The target was a type II toxin-antitoxin system RelE/ParE family toxin from unclassified Flavobacteriales, possibly a single domain of it: MVEQQHYEIEITHPARKRYREEILNYLLDNFSFERALKINDNITELVATLSTIPERGTLEQQLENYHQKFRFILHKETRNLEIKIIYYVNQSIKKVYVTDFFPVLMYPEKLKRRN

The starting binder was a nanobody (VHH), numbered sequentially along its chain: QVQLVESGGGLVQAGGSLRLSCAVSGRTFGILAVGWFRQAPGKEREFVAGITWDGRRTYVADSAKGRFTISRDNAKNSVYLQMDSLKPEDTALYYCAAAGLSVYSSPNEEPRKTYWGQGTQVTVSS

The two are predicted to dock like this:
Amino acid sequence: MVEQQHYEIEITHPARKRYREEILNYLLDNFSFERALKINDNITELVATLSTIPERGTLEQQLENYHQKFRFILHKETRNLEIKIIYYVNQSIKKVYVTDFFPVLMYPEKLKRRN
Amino acid sequence: QVQLVESGGGLVQAGGSLRLSCAVSGRTFGILAVGWFRQAPGKEREFVAGITWDGRRTYVADSAKGRFTISRDNAKNSVYLQMDSLKPEDTALYYCAAAGLSVYSSPNEEPRKTYWGQGTQVTVSS
């Protein structure tokens, strides 16, 4: 029988800081307030999927010299917004630590509406 | 989690003022932004005003610009909507919503959504 494991997820303080200061500000500057909340829900939902099979994420080669094995998954919301969610798994306590929300693509929307 | 409780609604004459409060309690660590929304009977919910949790950025819908001001009291974990020059079309149920990035999720419960309050009624008479 294949054992189904469920992991607790913690978003670290540095990850929350980058998200708040860079990602949220982009959302609020480039979308309506209500749409920004929906995009935040979409990102949060993707993070929540790490509670199962968290080893599915791609190993982050630029961080391979660390004791922890860092992985990432990608969130693409629009052609101008793609975010790398960086994390590691502590198997002994069945916990996922999300350590960064890195903007791979985060460009301003092109046209502003006049009046 | 997080609980939101609105207060300050009531009946007011056109041209009058009200101040709504949104008290945010529970695990507020992950709260990123709070917004005020309103819904009149038979209409879709509409955004009124929003503020980032650090208080540095505010957003006000066109229908409310110049009349409504949103602010935050860090010490009380509260967000306020000062409504001046009220009009009958401002009559609605007003509720606040908080967006967060969860600090953690347990195996059995995962807060994944914007948190909503139950609302406070504002009625503006002629």

The site spanned a helical face of the target, from R16 to S51, and the neighboring strand from E8 to I11. The binder's CDR1, CDR2 and framework lay against the helices, while CDR3 also paired with the strand through backbone hydrogen bonds. All structures and effects on binding described here were computed, not measured.

The first substitution was K113->S in CDR3, where the lysine only grazed target D41. Predicted affinity was essentially unchanged. Serine hydrogen-bonded to D41 and lay against target T44, but binder A99 lost its packing on target L37, and the starting design remained the current lead.

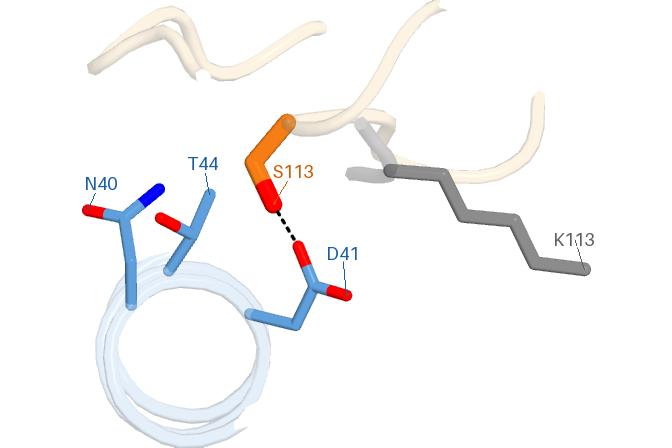
K113->S beside target N40, D41 and T44, with the old side chain gray, the new one orange and target residues blue. Dashes in these pictures mark polar contacts in a single prediction; the text goes by what most predictions agree on, which may be fewer bonds.

A33->Y replaced a CDR1 alanine that had slight contact with target F33. This variant was expected to be a much weaker binder. Tyrosine reached target L24, F33 and L37 and hydrogen-bonded to the backbone of A36 and L37, while binder A99 lost its contact with L37. Despite these additions, the ring probably crowded a closely fitted region.

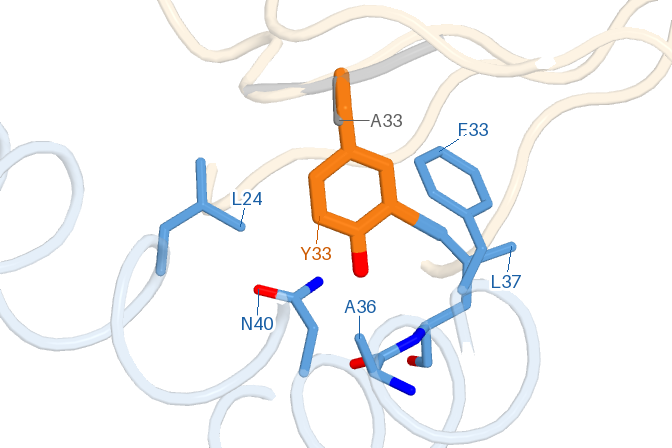
A33->Y with target L24, F33, A36, L37 and N40.

In CDR3, Y104->R replaced a tyrosine that brushed target I9 and E10. No clear gain or loss was predicted. Arginine lay near the like charge of target K95, apparently at little cost in this peripheral position.

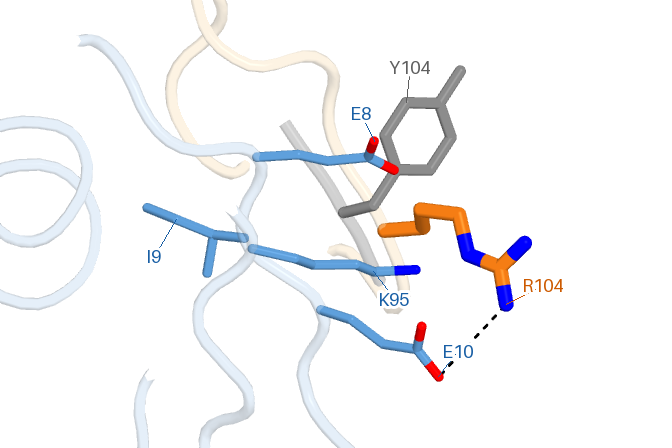
Y104->R with target E8, I9, E10 and K95.

One variant combined R57->S in CDR2 with G100->T and S102->L in CDR3. R57 had packed on target N25 and formed a salt bridge with D29, G100 had made a backbone hydrogen bond to N40, and S102 had grazed I11 and T44. Expected affinity stayed about level. Serine made no steady contact, threonine kept the backbone bond, and leucine only brushed T44. The salt bridge seemed dispensable, although the other substitutions could have masked its loss.

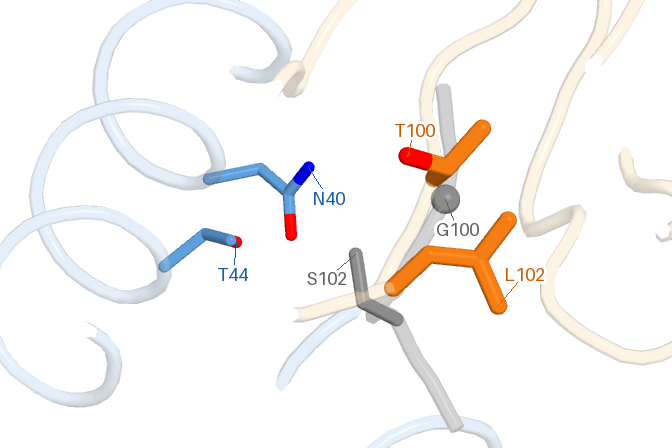
G100->T and S102->L near target N40 and T44.

S105->I altered a CDR3 residue whose backbone was hydrogen-bonded to that of target I9. The substitution was predicted to stabilize the complex, and this variant became the current lead. Isoleucine kept the bond and packed against target I9, V47 and A48. Binder Y104 also settled onto target E10, though A99 eased away from L37. A branched hydrophobic side chain suits a strand, and here it probably also covered nonpolar surface that serine had left open.

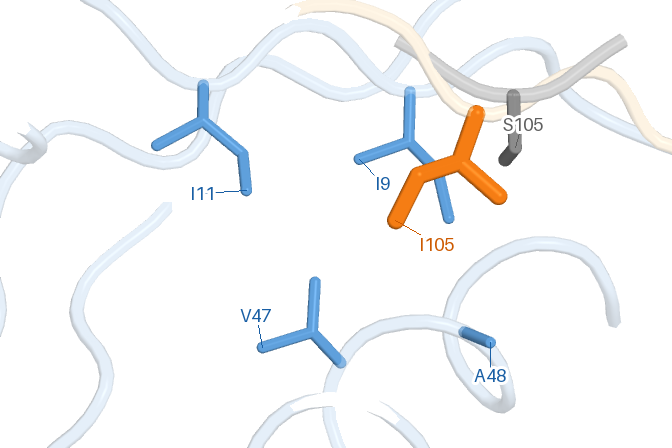
S105->I with target I9, I11, V47 and A48.

A33->P and G35->Y in CDR1 were joined by A99->R in CDR3. The first two positions had lightly touched target F33, and the third L37 and N40. A large loss was predicted, and the binder could not be placed reliably on the target. A backbone constraint, added bulk or an added charge might each have interfered, but their effects could not be separated.

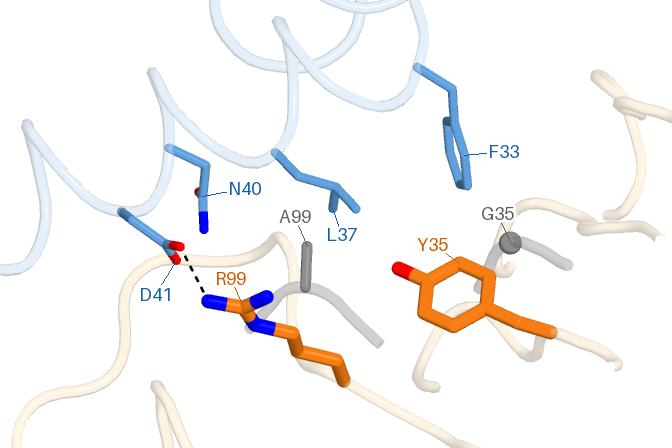
A99->R and G35->Y with target F33, L37, N40 and D41.

A33->G removed the methyl group from the alanine bordering target F33. This was expected to reduce affinity sharply. Glycine still grazed F33, and binder A99 regained target L37. However, binder F37 lost its packing on target F33, R45 its salt bridge with E34, and Y59 its hydrogen bond to D29. With tyrosine also disfavored, alanine seemed to offer the size and backbone restraint that kept this face seated.

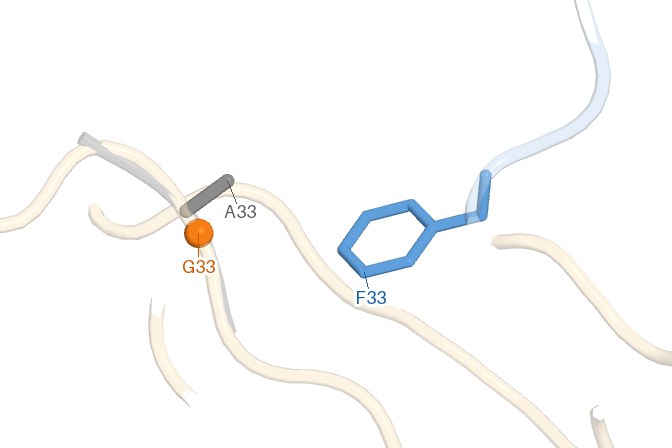
A33->G beside target F33.

K113->S was then made in the lead carrying I105, where the lysine packed against target D41. This time the variant was expected to be a stronger binder, and it became the current lead. Serine hydrogen-bonded to D41 and packed on T44. Binder A33 closed onto target F33, while T114 gave up its backbone bond to D41. Serine's own contacts resembled those in the earlier variant, so its benefit may have depended on how I105 positioned the loop.

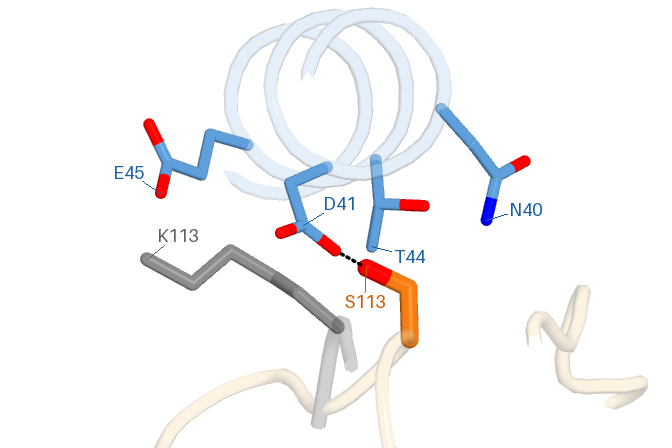
K113->S with target N40, D41, T44 and E45.

Y104->H exchanged the ring resting on target E10 for a smaller one. The predicted stability of the complex hardly moved. Histidine packed on E10 too, and together with the arginine result this suggested a permissive position.

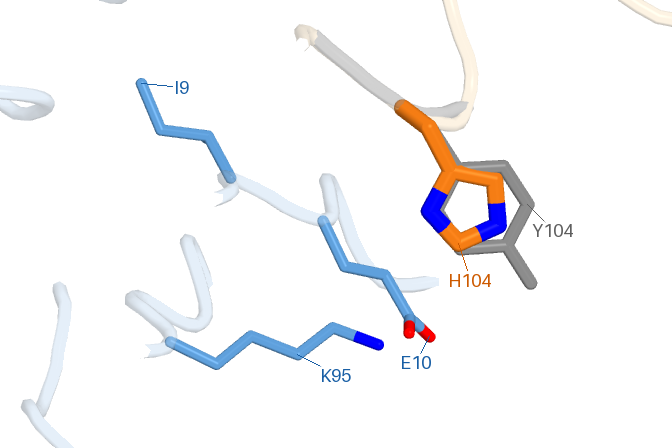
Y104->H with target I9, E10 and K95.

In CDR1, V34->M lengthened a residue that had only marginal contact with target F33. The substitution was predicted to destabilize the complex. Methionine touched F33 no more than valine had, and binder A33 lost its packing there. This position usually points into the nanobody core, so the longer side chain may have displaced its neighbor.

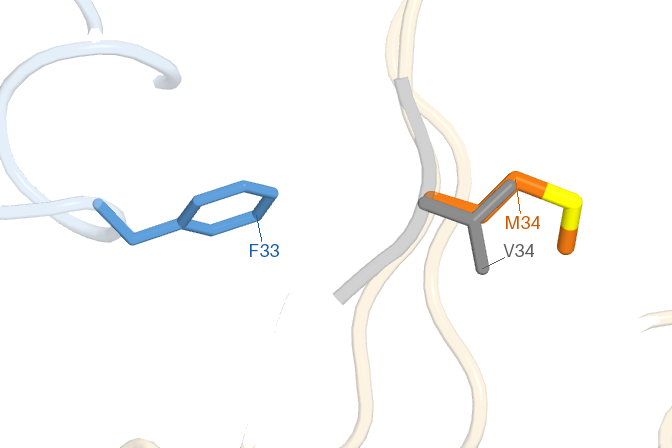
V34->M near target F33.

Another variant combined F29->S in CDR1 with V34->M and Y104->H. F29 had grazed target R16, V34 had grazed F33, and Y104 had rested on E10. The result was a predicted loss. All three replacements kept similar contacts, but the links from binder F37, R45 and Y59 to target F33, E34 and D29 disappeared. V34->M was a plausible contributor, given its effect alone, while the role of F29->S stayed unresolved.

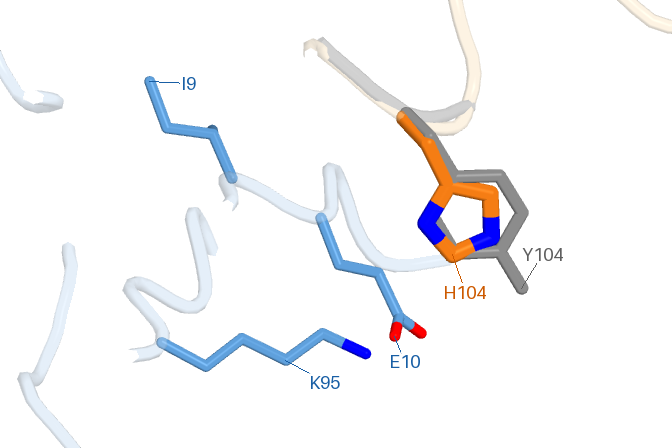
Y104->H, one of the three substitutions, with target I9, E10 and K95.

S113->Y replaced the serine that hydrogen-bonded to target D41 and packed on T44. This variant was expected to be a weaker binder. Tyrosine spread over target D41, T44 and E45 and bonded to the T44 backbone, and binder L101 gained contact with T44. The bond to D41 was gone, but the contacts did not clearly explain the loss. A bulky, rigid ring may have suited this polar surface poorly.

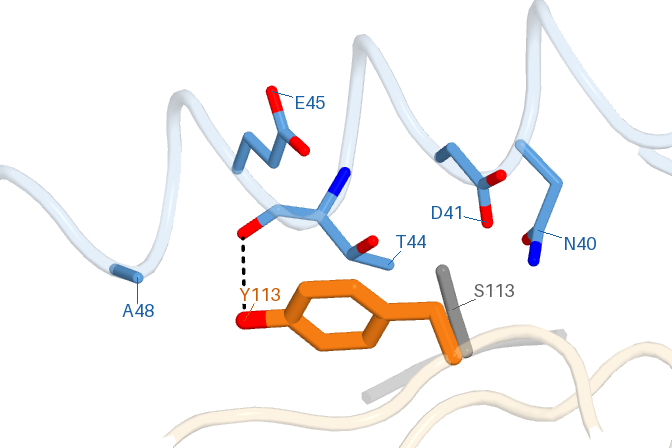
S113->Y with target N40, D41, T44, E45 and A48.

Three adjacent CDR3 residues were changed together, A99->M, G100->T and L101->R. A99 had skimmed target L37 and N40, the G100 backbone had bonded to N40, and L101 had packed on target I11, R16, Y19 and F101. The combination was expected to enhance affinity and became the current lead. Methionine packed against target L24, A36, L37 and N40, and threonine kept the backbone bond. Arginine still lay against Y19 and F101 while hydrogen-bonding to Y19, N40 and T44. Binder S113 added bonds to N40 and T44, and T114 packed on L37, although S106 lost a bond to E8. Fuller hydrophobic packing and a wider polar network probably helped, but no single substitution could be credited.

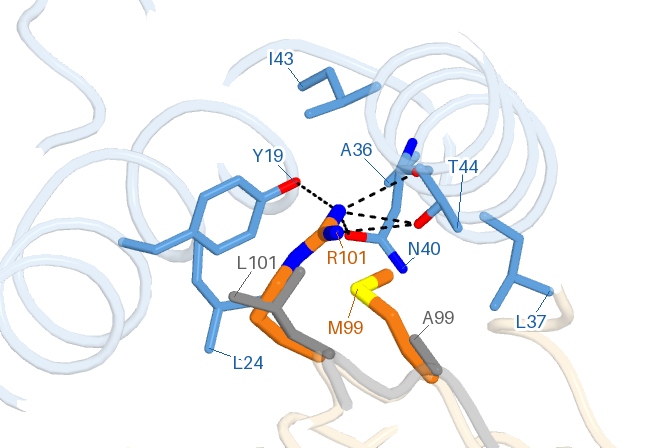
L101->R and A99->M with target Y19, L24, A36, L37, N40, I43 and T44.

In CDR2, Y59->K replaced a tyrosine that packed on target L28 and hydrogen-bonded to D29. Affinity was predicted to remain much the same. Lysine still packed on L28 and bonded instead to the backbone of target L28 and F31, apparently an even exchange.

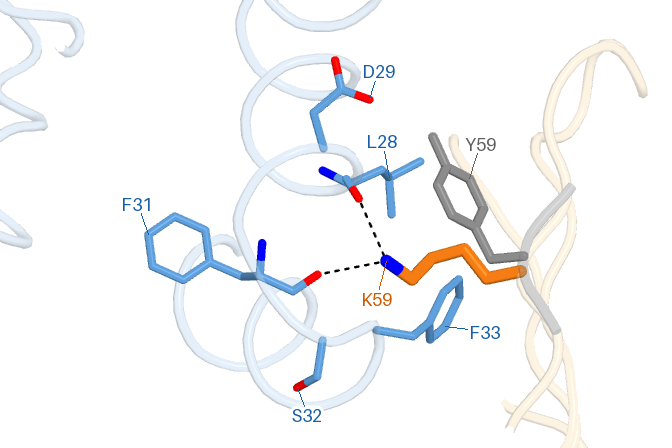
Y59->K with target L28, D29, F31, S32 and F33.

S113->E replaced a serine that now hydrogen-bonded to target N40, D41 and T44. Neither a stronger nor a weaker binder was expected, and the current lead was retained. Glutamate kept only the bond and packing with T44. Its tolerance beside acidic D41 suggested that serine's full set of bonds was not essential in this lead.

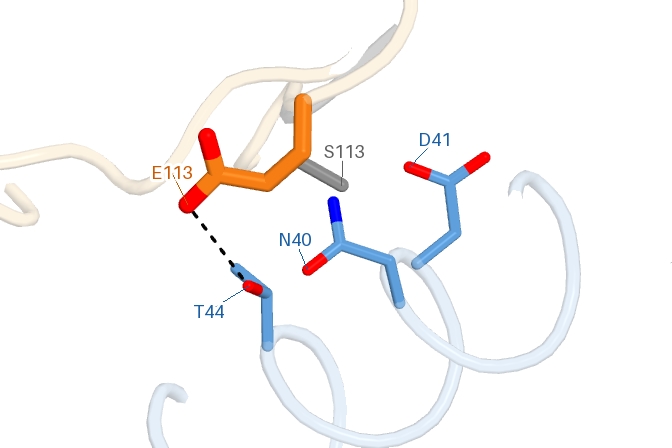
S113->E with target N40, D41 and T44.

The best design carried A99->M, G100->T, L101->R, S105->I and K113->S. It had a confidently modelled interface and was expected to be a much stronger binder than the starting nanobody: QVQLVESGGGLVQAGGSLRLSCAVSGRTFGILAVGWFRQAPGKEREFVAGITWDGRRTYVADSAKGRFTISRDNAKNSVYLQMDSLKPEDTALYYCAAMTRSVYISPNEEPRSTYWGQGTQVTVSS

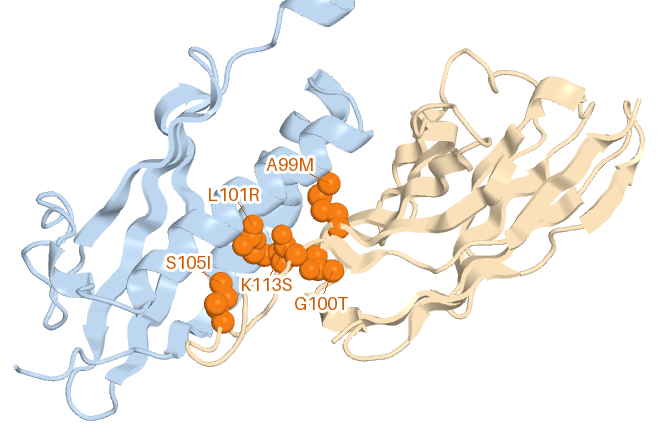
The whole final complex, with the target pale blue, the binder pale orange and side chains that differ from the start as orange spheres.

For this target, the predictions favored a CDR3 that paired with the strand at I9 and I11 and placed a branched hydrophobic residue at binder position 105, against target I9, V47 and A48. They favored M99, T100 and R101 as a set, supplying a flexible nonpolar side chain near target L24 and L37 and hydrogen bonds around Y19, N40 and T44. Binder position 113 suited a small polar serine and tolerated glutamate, while positions 59 and 104 accepted the alternatives tried. Around target F33, the predictions favored keeping binder A33 and V34, along with the framework contacts of F37, F47 and R45. The changes to avoid were tyrosine or glycine at 33, methionine at 34, tyrosine at 113, and the combination of P33, Y35 and R99.